The antibody variable fragment studied here covered a mostly helical surface, part charged and part hydrophobic, on a DUF4325 domain-containing protein from Spiribacter. Nothing was measured in a laboratory: all structures and effects were computed.

Target: MTSAIKPEGSDLASRATGAALRESIEQSARDDGLATVDLSGVQTLAESFADEAFGVLALRHGVDWVVEHVEFHGASEAVLTTIARVIDRRYPVEVA

Starting binder, numbered sequentially along each chain: VH: EVQLQESGPSLVKPSQTLSLTCSVTGDGVRSISWSWIRKFPGNKLEYMGYIIYNLLTVYHPSLKSRISITRDTSKNQHYLQLSSVTTEDTATYYCANLVLIYWGEGTLVTVSA VL: DIVLTQSPATLSVTPGDSVSLSCRASQSVSNYLHWYQQKSHESPRLLIKYASTLQSGIPSRFSGSGSGTDFTLSINSVETEDFGMYFCQQDYGVLATFGGGTKLEIK

Predicted complex (target, then binder):
Amino acid sequence: MTSAIKPEGSDLASRATGAALRESIEQSARDDGLATVDLSGVQTLAESFADEAFGVLALRHGVDWVVEHVEFHGASEAVLTTIARVIDRRYPVEVA
Amino acid sequence: EVQLQESGPSLVKPSQTLSLTCSVTGDGVRSISWSWIRKFPGNKLEYMGYIIYNLLTVYHPSLKSRISITRDTSKNQHYLQLSSVTTEDTATYYCANLVLIYWGEGTLVTVSA
Amino acid sequence: DIVLTQSPATLSVTPGDSVSLSCRASQSVSNYLHWYQQKSHESPRLLIKYASTLQSGIPSRFSGSGSGTDFTLSINSVETEDFGMYFCQQDYGVLATFGGGTKLEIK
């Protein structure tokens, strides 16, 4: 059973911590075939963090890979919308 | 490239339900979210709502009681249903991705008796 | 609702003129303000994202400026293919909204 990845803090804003989350997602997908990301404590999600964690993820692996290997848990409407926006802004104008 | 195409009736009677389909083709479906927008006579644009994968739908508050946006992943299609239409719903309807980079060609829907 | 007010409603110019189009937001949208062009019988086309970033493939005569509530689209030396409607759009909030548009027409 995969353990959920829960980013620290309720206000996620830095690209460095976004990159760390992306790397954890990639490792969990590699090890377990699925990454579960627990966003239930997140109050604010900066687009810079979201882009580094999820936008770059989609750029590296493709959107289909993200849909197949990443589950989101507990995310608010605003947080899910921000994630979807950063993914869409990279597709298809940015290629790895 | 991604290509979007709206299809459905061009004429709908008042009180009926407007049903439109957006078909997505091209180099795989790379977006997890899709939108519907309409342009009224007089060039006013309205963002009607969007669907994020199977997780979330968000609708314009003025439409919330009569709009439904759904998807069929196996067909790469997204659907708009707008119930109880009036002549005020006459518009050109577009599908697009969430951030409005890729747009369908648009389809004019006239609501008239 | 975040209301975007565009001015002027219509701008009549001769090719070669330089013009500026205004978009004012009812509350701050930071830099989440985007500009679209729509020509007759076409779908909208993204010109400027994030207030000032030129979209790939858009001619450099287009530029954007502003942040917060006051934004400007500038066209340096208007060309005949530039005539049409111009819309601003914000997605700072969960639901995006559009301005009422500016029609750029030949004098």
């Amino acid at each position: 059973m995969t353990s959920a990845i829960k980013p620290e803090g309720s206000d996620l804003a830095s690209r460095a911590t976004g990159a760390a989350l992306r790397e954890s997602i990639e490792q969990s997908a590699r090890d377990d075939g699925l990454a579960t990301v627990d966003l239930s404590g997140v109050q604010t999600l900066a687009e810079s963090f979201a882009d580094e964690a999820f936008g770059v993820l989609a750029l590296r692996h493709g959107v289909d890979w993200v849909v197949e290997h990443v589950e989101f848990h507990g995310a608010s409407e605003a947080v899910l919308t921000t994630i979807a926006r950063v993914i869409d802004r990279r597709y298809p104008v940015e290629v790895a | 490239e991604v290509q979007l195409q709206e299809s459905g009736p061009s004429l709908v009677k008042p009180s009926q339900t407007l049903s439109l389909t957006c078909s997505v083709t091209g180099d795989g479906v790379r977006s997890i979210s899709w939108s519907w927008i309409r342009k009224f006579p007089g060039n006013k644009l309205e963002y009607m709502g969007y669907i994020i994968y199977n997780l979330l739908t968000v609708y314009h508050p003025s439409l919330k009681s009569r709009i439904s946006i759904t998807r069929d992943t196996s067909k790469n299609q997204h659907y708009l249903q707008l119930s109880s239409v009036t002549t005020e719903d006459t518009a050109t309807y577009y599908c697009a991705n969430l951030v409005l980079i890729y747009w369908g060609e648009g389809t004019l829907v006239t609501v008239s008796a | 609702d975040i209301v975007l007010t565009q001015s002027p409603a219509t701008l009549s110019v001769t090719p070669g003129d330089s013009v500026s189009l205004s978009c004012r937001a009812s509350q701050s949208v930071s830099n989440y303000l985007h500009w679209y062009q729509q020509k007759s019988h076409e779908s909208p086309r993204l010109l400027i994202k994030y207030a000032s970033t030129l979209q790939s493939g858009i001619p450099s005569r287009f530029s954007g400026s502003g942040s917060g509530t006051d934004f400007t689209l500038s066209i340096n030396s208007v060309e005949t293919e530039d005539f049409g409607m111009y819309f601003c759009q914000q997605d700072y909030g969960v639901l995006a909204t559009f301005g009422g548009g500016t029609k750029l027409e030949i004098k």

Initially, heavy-chain CDR-H2 lay against target Val67 and the helix from Glu77 to Ala84. CDR-H1 and CDR-H3 converged on target Asp88, while the light chain met Glu47, Arg85 and Arg89. Each design was compared with the parent sequence, the best found up to that point.

Predicted affinity after heavy-chain S31V and Y53L with light-chain A96Q was essentially unchanged. Val31 traded serine's hydrogen bond to target Asp88 for packing against Tyr91, and Leu53 only grazed target Val67, where tyrosine had packed. Light-chain residue 96 remained marginal to target Arg85. The new packing may have offset the losses.

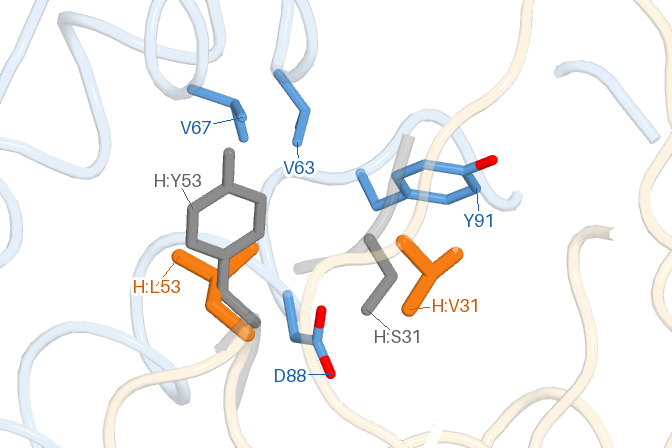
Heavy-chain S31V and Y53L near target Val67, Asp88 and Tyr91, with old side chains gray, new ones orange and target residues blue. The close-ups each come from a single predicted structure, whose polar contacts are dashed; a bond that most other predictions lack is treated as absent in the text.

In silico, affinity declined sharply with heavy-chain Y50N and I52H plus light-chain Y32R. Asn50 lost tyrosine's hydrogen bond and packing with target Thr81, and His52 exchanged target Ala84 for Leu80. Arg32 formed a salt bridge with target Glu47 but approached the like charges of Arg85 and Arg89. Any of these changes could have contributed.

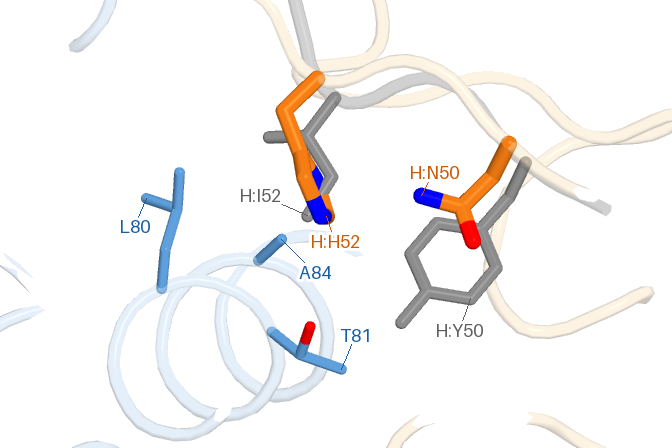
Heavy-chain I52H and Y50N beside target Leu80, Thr81 and Ala84.

Under heavy-chain I101T, the predicted interface became stronger. This CDR-H3 isoleucine had only brushed target Asp88, and threonine made no lasting contact. However, heavy-chain Asn97 gained a hydrogen bond to Asp88 and Leu98 packed against it, suggesting that the smaller residue let the loop settle. This design became the parent sequence.

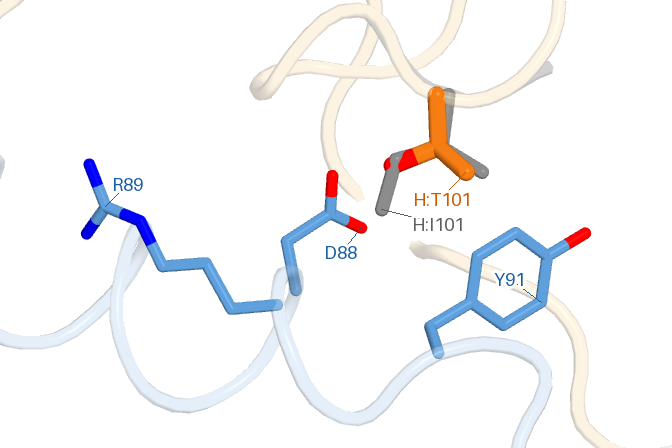
Heavy-chain I101T near target Asp88, Arg89 and Tyr91.

Modeling suggested that heavy-chain L98K greatly loosened binding. Leucine had rested against target Ala84, Arg85 and Asp88, with a backbone hydrogen bond to Asp88. The lysine design could not be placed reliably, perhaps because a positive charge was costly in a snug site beside Arg85.

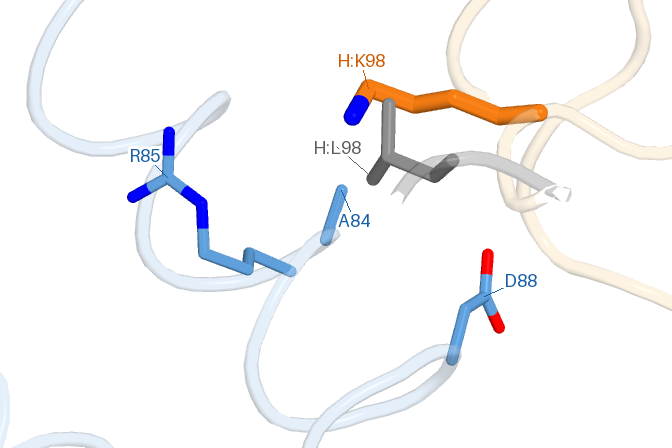
Heavy-chain L98K with target Ala84, Arg85 and Asp88.

Heavy-chain Y53F was expected to weaken the complex. Without its hydroxyl, this CDR-H2 ring moved from target Val67 to Phe72. Other heavy-chain residues gained packing, so the contacts did not readily explain the decline.

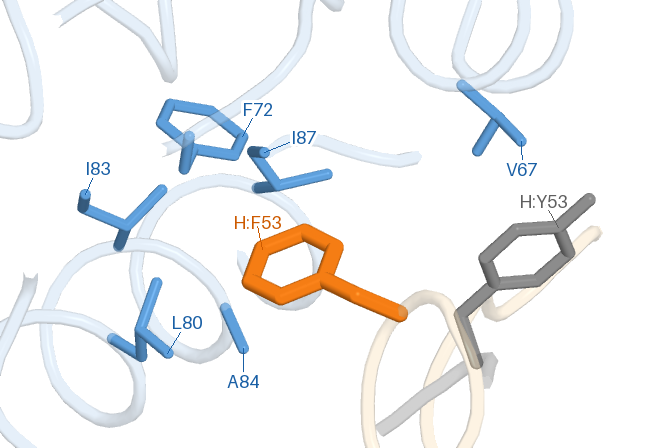
Heavy-chain Y53F among target Val67, Phe72, Leu80, Ile83, Ala84 and Ile87.

In the light-chain Y32V design, the computed interaction was preserved. Valine packed against target Glu47 as tyrosine had, so CDR-L1 apparently needed no ring there. Light-chain His34 gained a hydrogen bond to target Arg89, and Asp91 a salt bridge to Arg85, without net benefit. The parent sequence was retained.

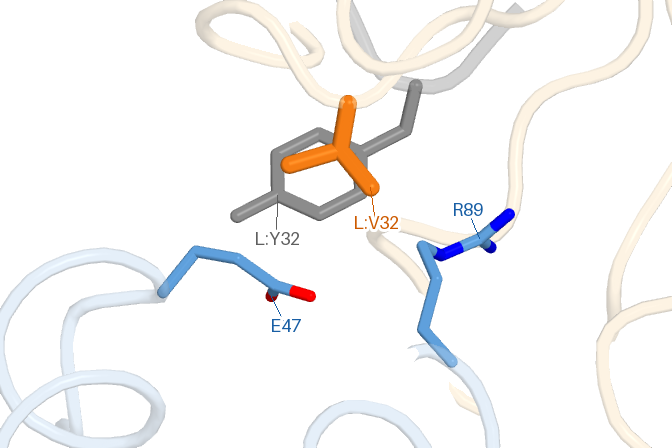
Light-chain Y32V beside target Glu47 and Arg89.

Predicted affinity after heavy-chain Y53F, N97K and Y102L was greatly reduced. Lys97 bonded to the backbone of target Asp88 and reached Tyr91, but heavy-chain Leu98 lost its hold on Asp88. Leu102 gave up tyrosine's packing on target Pro92, and Phe53 left Val67, scarcely reaching Phe72. Disturbance of CDR-H3 plausibly added to the cost of Y53F.

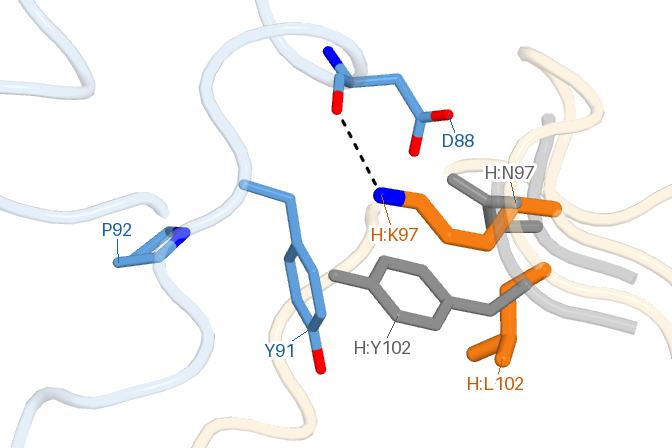
Heavy-chain N97K and Y102L near target Asp88, Tyr91 and Pro92.

The modeled affinity of a design with heavy-chain S31E and Y53F and light-chain L95V fell far below that of the parent sequence. Glu31 placed a negative charge beside target Asp88, where serine had made a hydrogen bond, and heavy-chain Asn97 and Leu98 also lost their bonds to Asp88. Phe53 spanned target Val67 and Phe72, while Val95 shed a marginal contact with Arg85. Repulsion was a likely contributor, though it was not isolated.

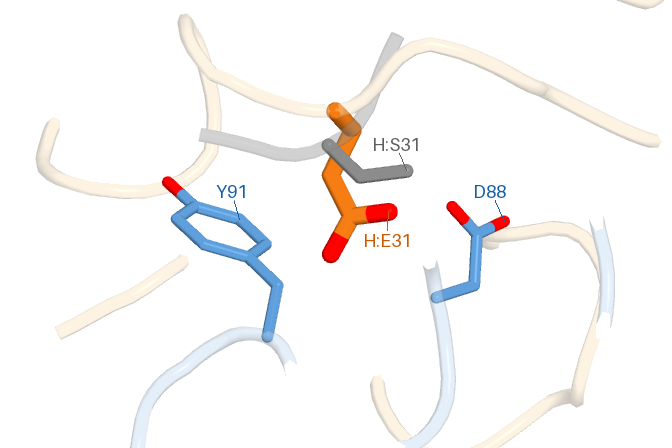
Heavy-chain S31E beside target Asp88 and Tyr91.

With heavy-chain V99I, the computed interface became weaker. Isoleucine still packed against target Arg85, Asp88 and Arg89, but the hydrogen bonds to Asp88 from its backbone and from heavy-chain Asn97 disappeared. Its shape may have nudged CDR-H3 out of position.

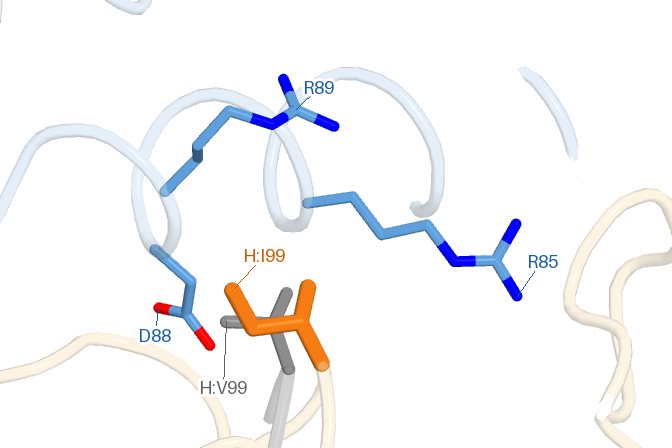
Heavy-chain V99I against target Arg85, Asp88 and Arg89.

The modeled complex suggested that heavy-chain S31M, I52S and V99L left binding about the same. Met31 moved from target Asp88 and Tyr91 to Val63, and Ser52 surrendered most of isoleucine's packing on Thr81 and Ala84. Leu99 kept valine's packing partners but not its backbone bond. New contacts from heavy-chain Tyr53 to target Val63 and Ala84 may have compensated.

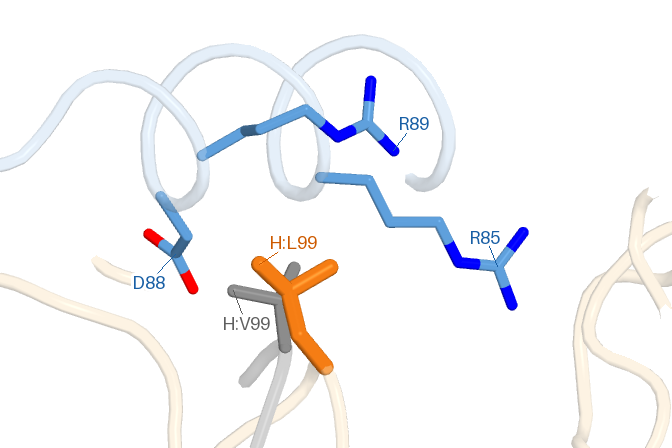
Heavy-chain V99L against target Arg85, Asp88 and Arg89.

Heavy-chain I32G and Y53F with light-chain Y32V and D91E were predicted to strengthen the complex. Gly32 relinquished isoleucine's packing on target Val63 and Val67, while heavy-chain Ser31 shifted from Asp88 to Asp64 and Val67. Phe53 now lay against target Val67, Phe72 and Ala84. In the light chain, Val32 only skimmed target Glu47, and Glu91 kept aspartate's contacts with Arg85 and Arg89, though close to Glu47's like charge. Neither Y53F nor Y32V had helped alone, so context mattered; perhaps glycine made room for the ring. All four mutations entered the parent sequence.

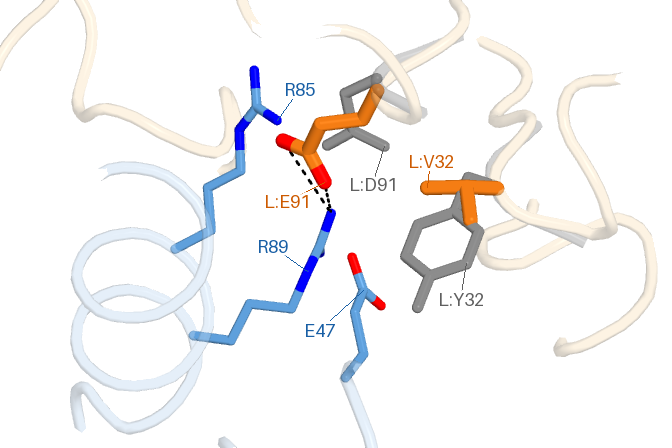
Light-chain D91E and Y32V near target Glu47, Arg85 and Arg89.

In the heavy-chain N97E design, the modeled interaction was greatly weakened. Asparagine's hydrogen bond and packing with target Asp88 gave way to two neighboring carboxylates. An amide can donate a hydrogen bond to aspartate, whereas a charged glutamate cannot and probably repelled it.

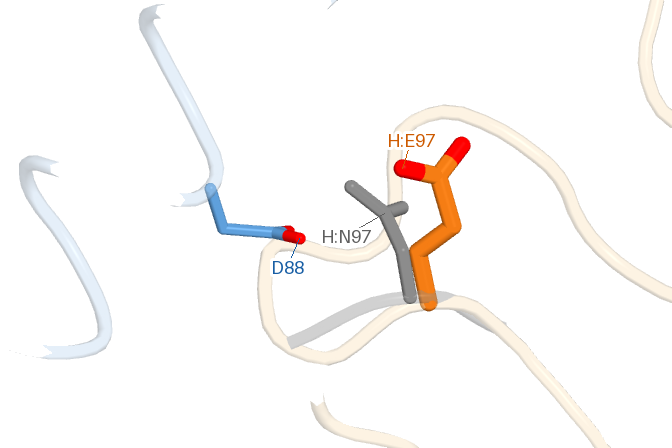
Heavy-chain N97E beside target Asp88.

Computed affinity after heavy-chain V58Y was little changed. Valine had packed against target Glu77, which tyrosine hardly reached, and heavy-chain Leu56 lost contact with Leu80. This edge of CDR-H2 seemed to contribute little, and the mutation was not kept.

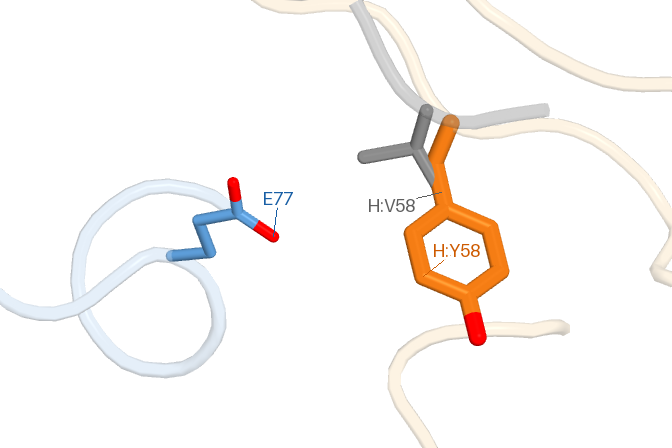
Heavy-chain V58Y beside target Glu77.

In silico, heavy-chain G28E, V29T and L55G improved affinity over the parent sequence. Glu28 kept glycine's backbone bond to target Tyr91, packed against Gly62 and Asp64, and hydrogen-bonded to the backbone of Val63 and Asp64. Backbone amides near the start of a helix welcome a carboxylate, which may have outweighed repulsion from Asp64. Position 29 stayed peripheral and position 55 stayed out of contact. Glu28 was the likeliest contributor, but was not tested alone. All three were carried forward.

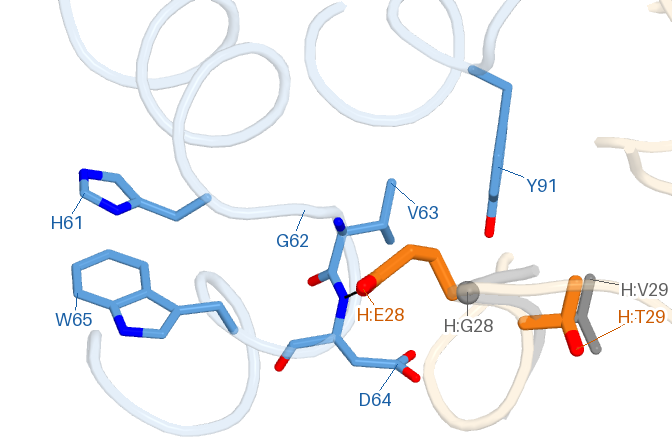
Heavy-chain G28E and V29T near target His61 to Trp65 and Tyr91.

Under heavy-chain S33I, the predicted interface became weaker. Isoleucine pressed against target Ala84 and Asp88, which serine had merely grazed, but heavy-chain Ser31 lost its packing on Asp64 and Val67. The added bulk may have displaced CDR-H1.

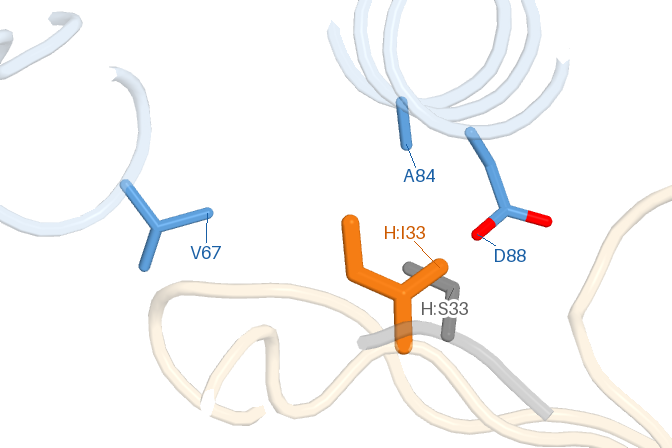
Heavy-chain S33I near target Val67, Ala84 and Asp88.

Modeling indicated that heavy-chain T29A, S33K and I52Y loosened binding severely. Ile52 had packed against target Leu80 and Ala84, whereas Thr29 and Ser33 had made only glancing contacts. No trustworthy arrangement emerged, so crowding by lysine and tyrosine around Ala84 remained a conjecture.

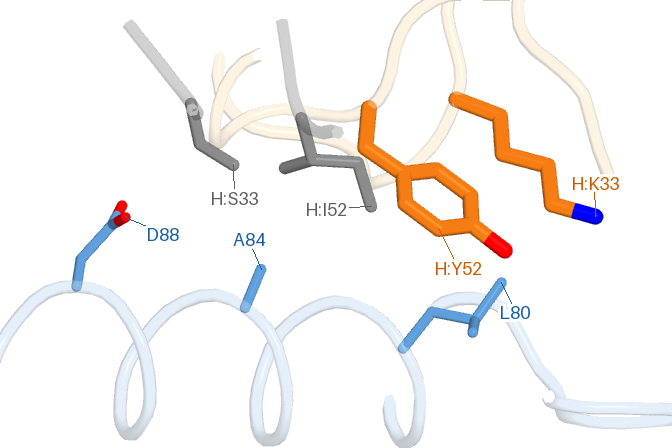
Heavy-chain I52Y and S33K near target Leu80, Ala84 and Asp88.

The best design carried heavy-chain G28E, V29T, I32G, Y53F, L55G and I101T with light-chain Y32V and D91E. Its interface was modeled with confidence, and its predicted binding far exceeded that of the starting design.

Final binder: VH: EVQLQESGPSLVKPSQTLSLTCSVTGDETRSGSWSWIRKFPGNKLEYMGYIIFNGLTVYHPSLKSRISITRDTSKNQHYLQLSSVTTEDTATYYCANLVLTYWGEGTLVTVSA VL: DIVLTQSPATLSVTPGDSVSLSCRASQSVSNVLHWYQQKSHESPRLLIKYASTLQSGIPSRFSGSGSGTDFTLSINSVETEDFGMYFCQQEYGVLATFGGGTKLEIK

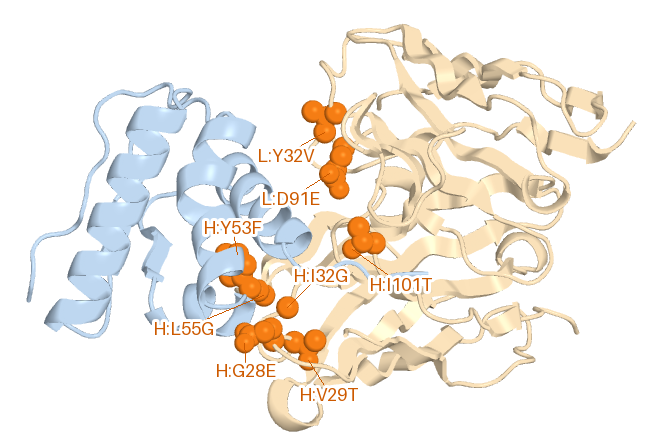
The final complex, with the target pale blue, the binder pale orange and side chains that differ from the start as orange spheres.

Overall, the predictions favored a close fit of CDR-H3 around target Ala84 to Arg89, with a neutral hydrogen-bond donor at heavy-chain 97, leucine at 98, valine at 99 and the smaller threonine at 101. In CDR-H2, the preferred design kept Tyr50 on target Thr81 and Ile52 on Leu80 and Ala84. Phe53 filled the hydrophobic patch at target Val67, Phe72 and Ile83, but was favored only in a combination that included heavy-chain Gly32. At the margins, heavy-chain Glu28 met the backbone of target Val63 and Asp64, while light-chain Tyr50 and the acidic residue at 91 engaged target Arg89. The predictions disfavored acidic side chains next to target Asp88, lysine at heavy-chain 98 and bulk at heavy-chain 33, and designs that put a positive charge near the target's arginines fared poorly.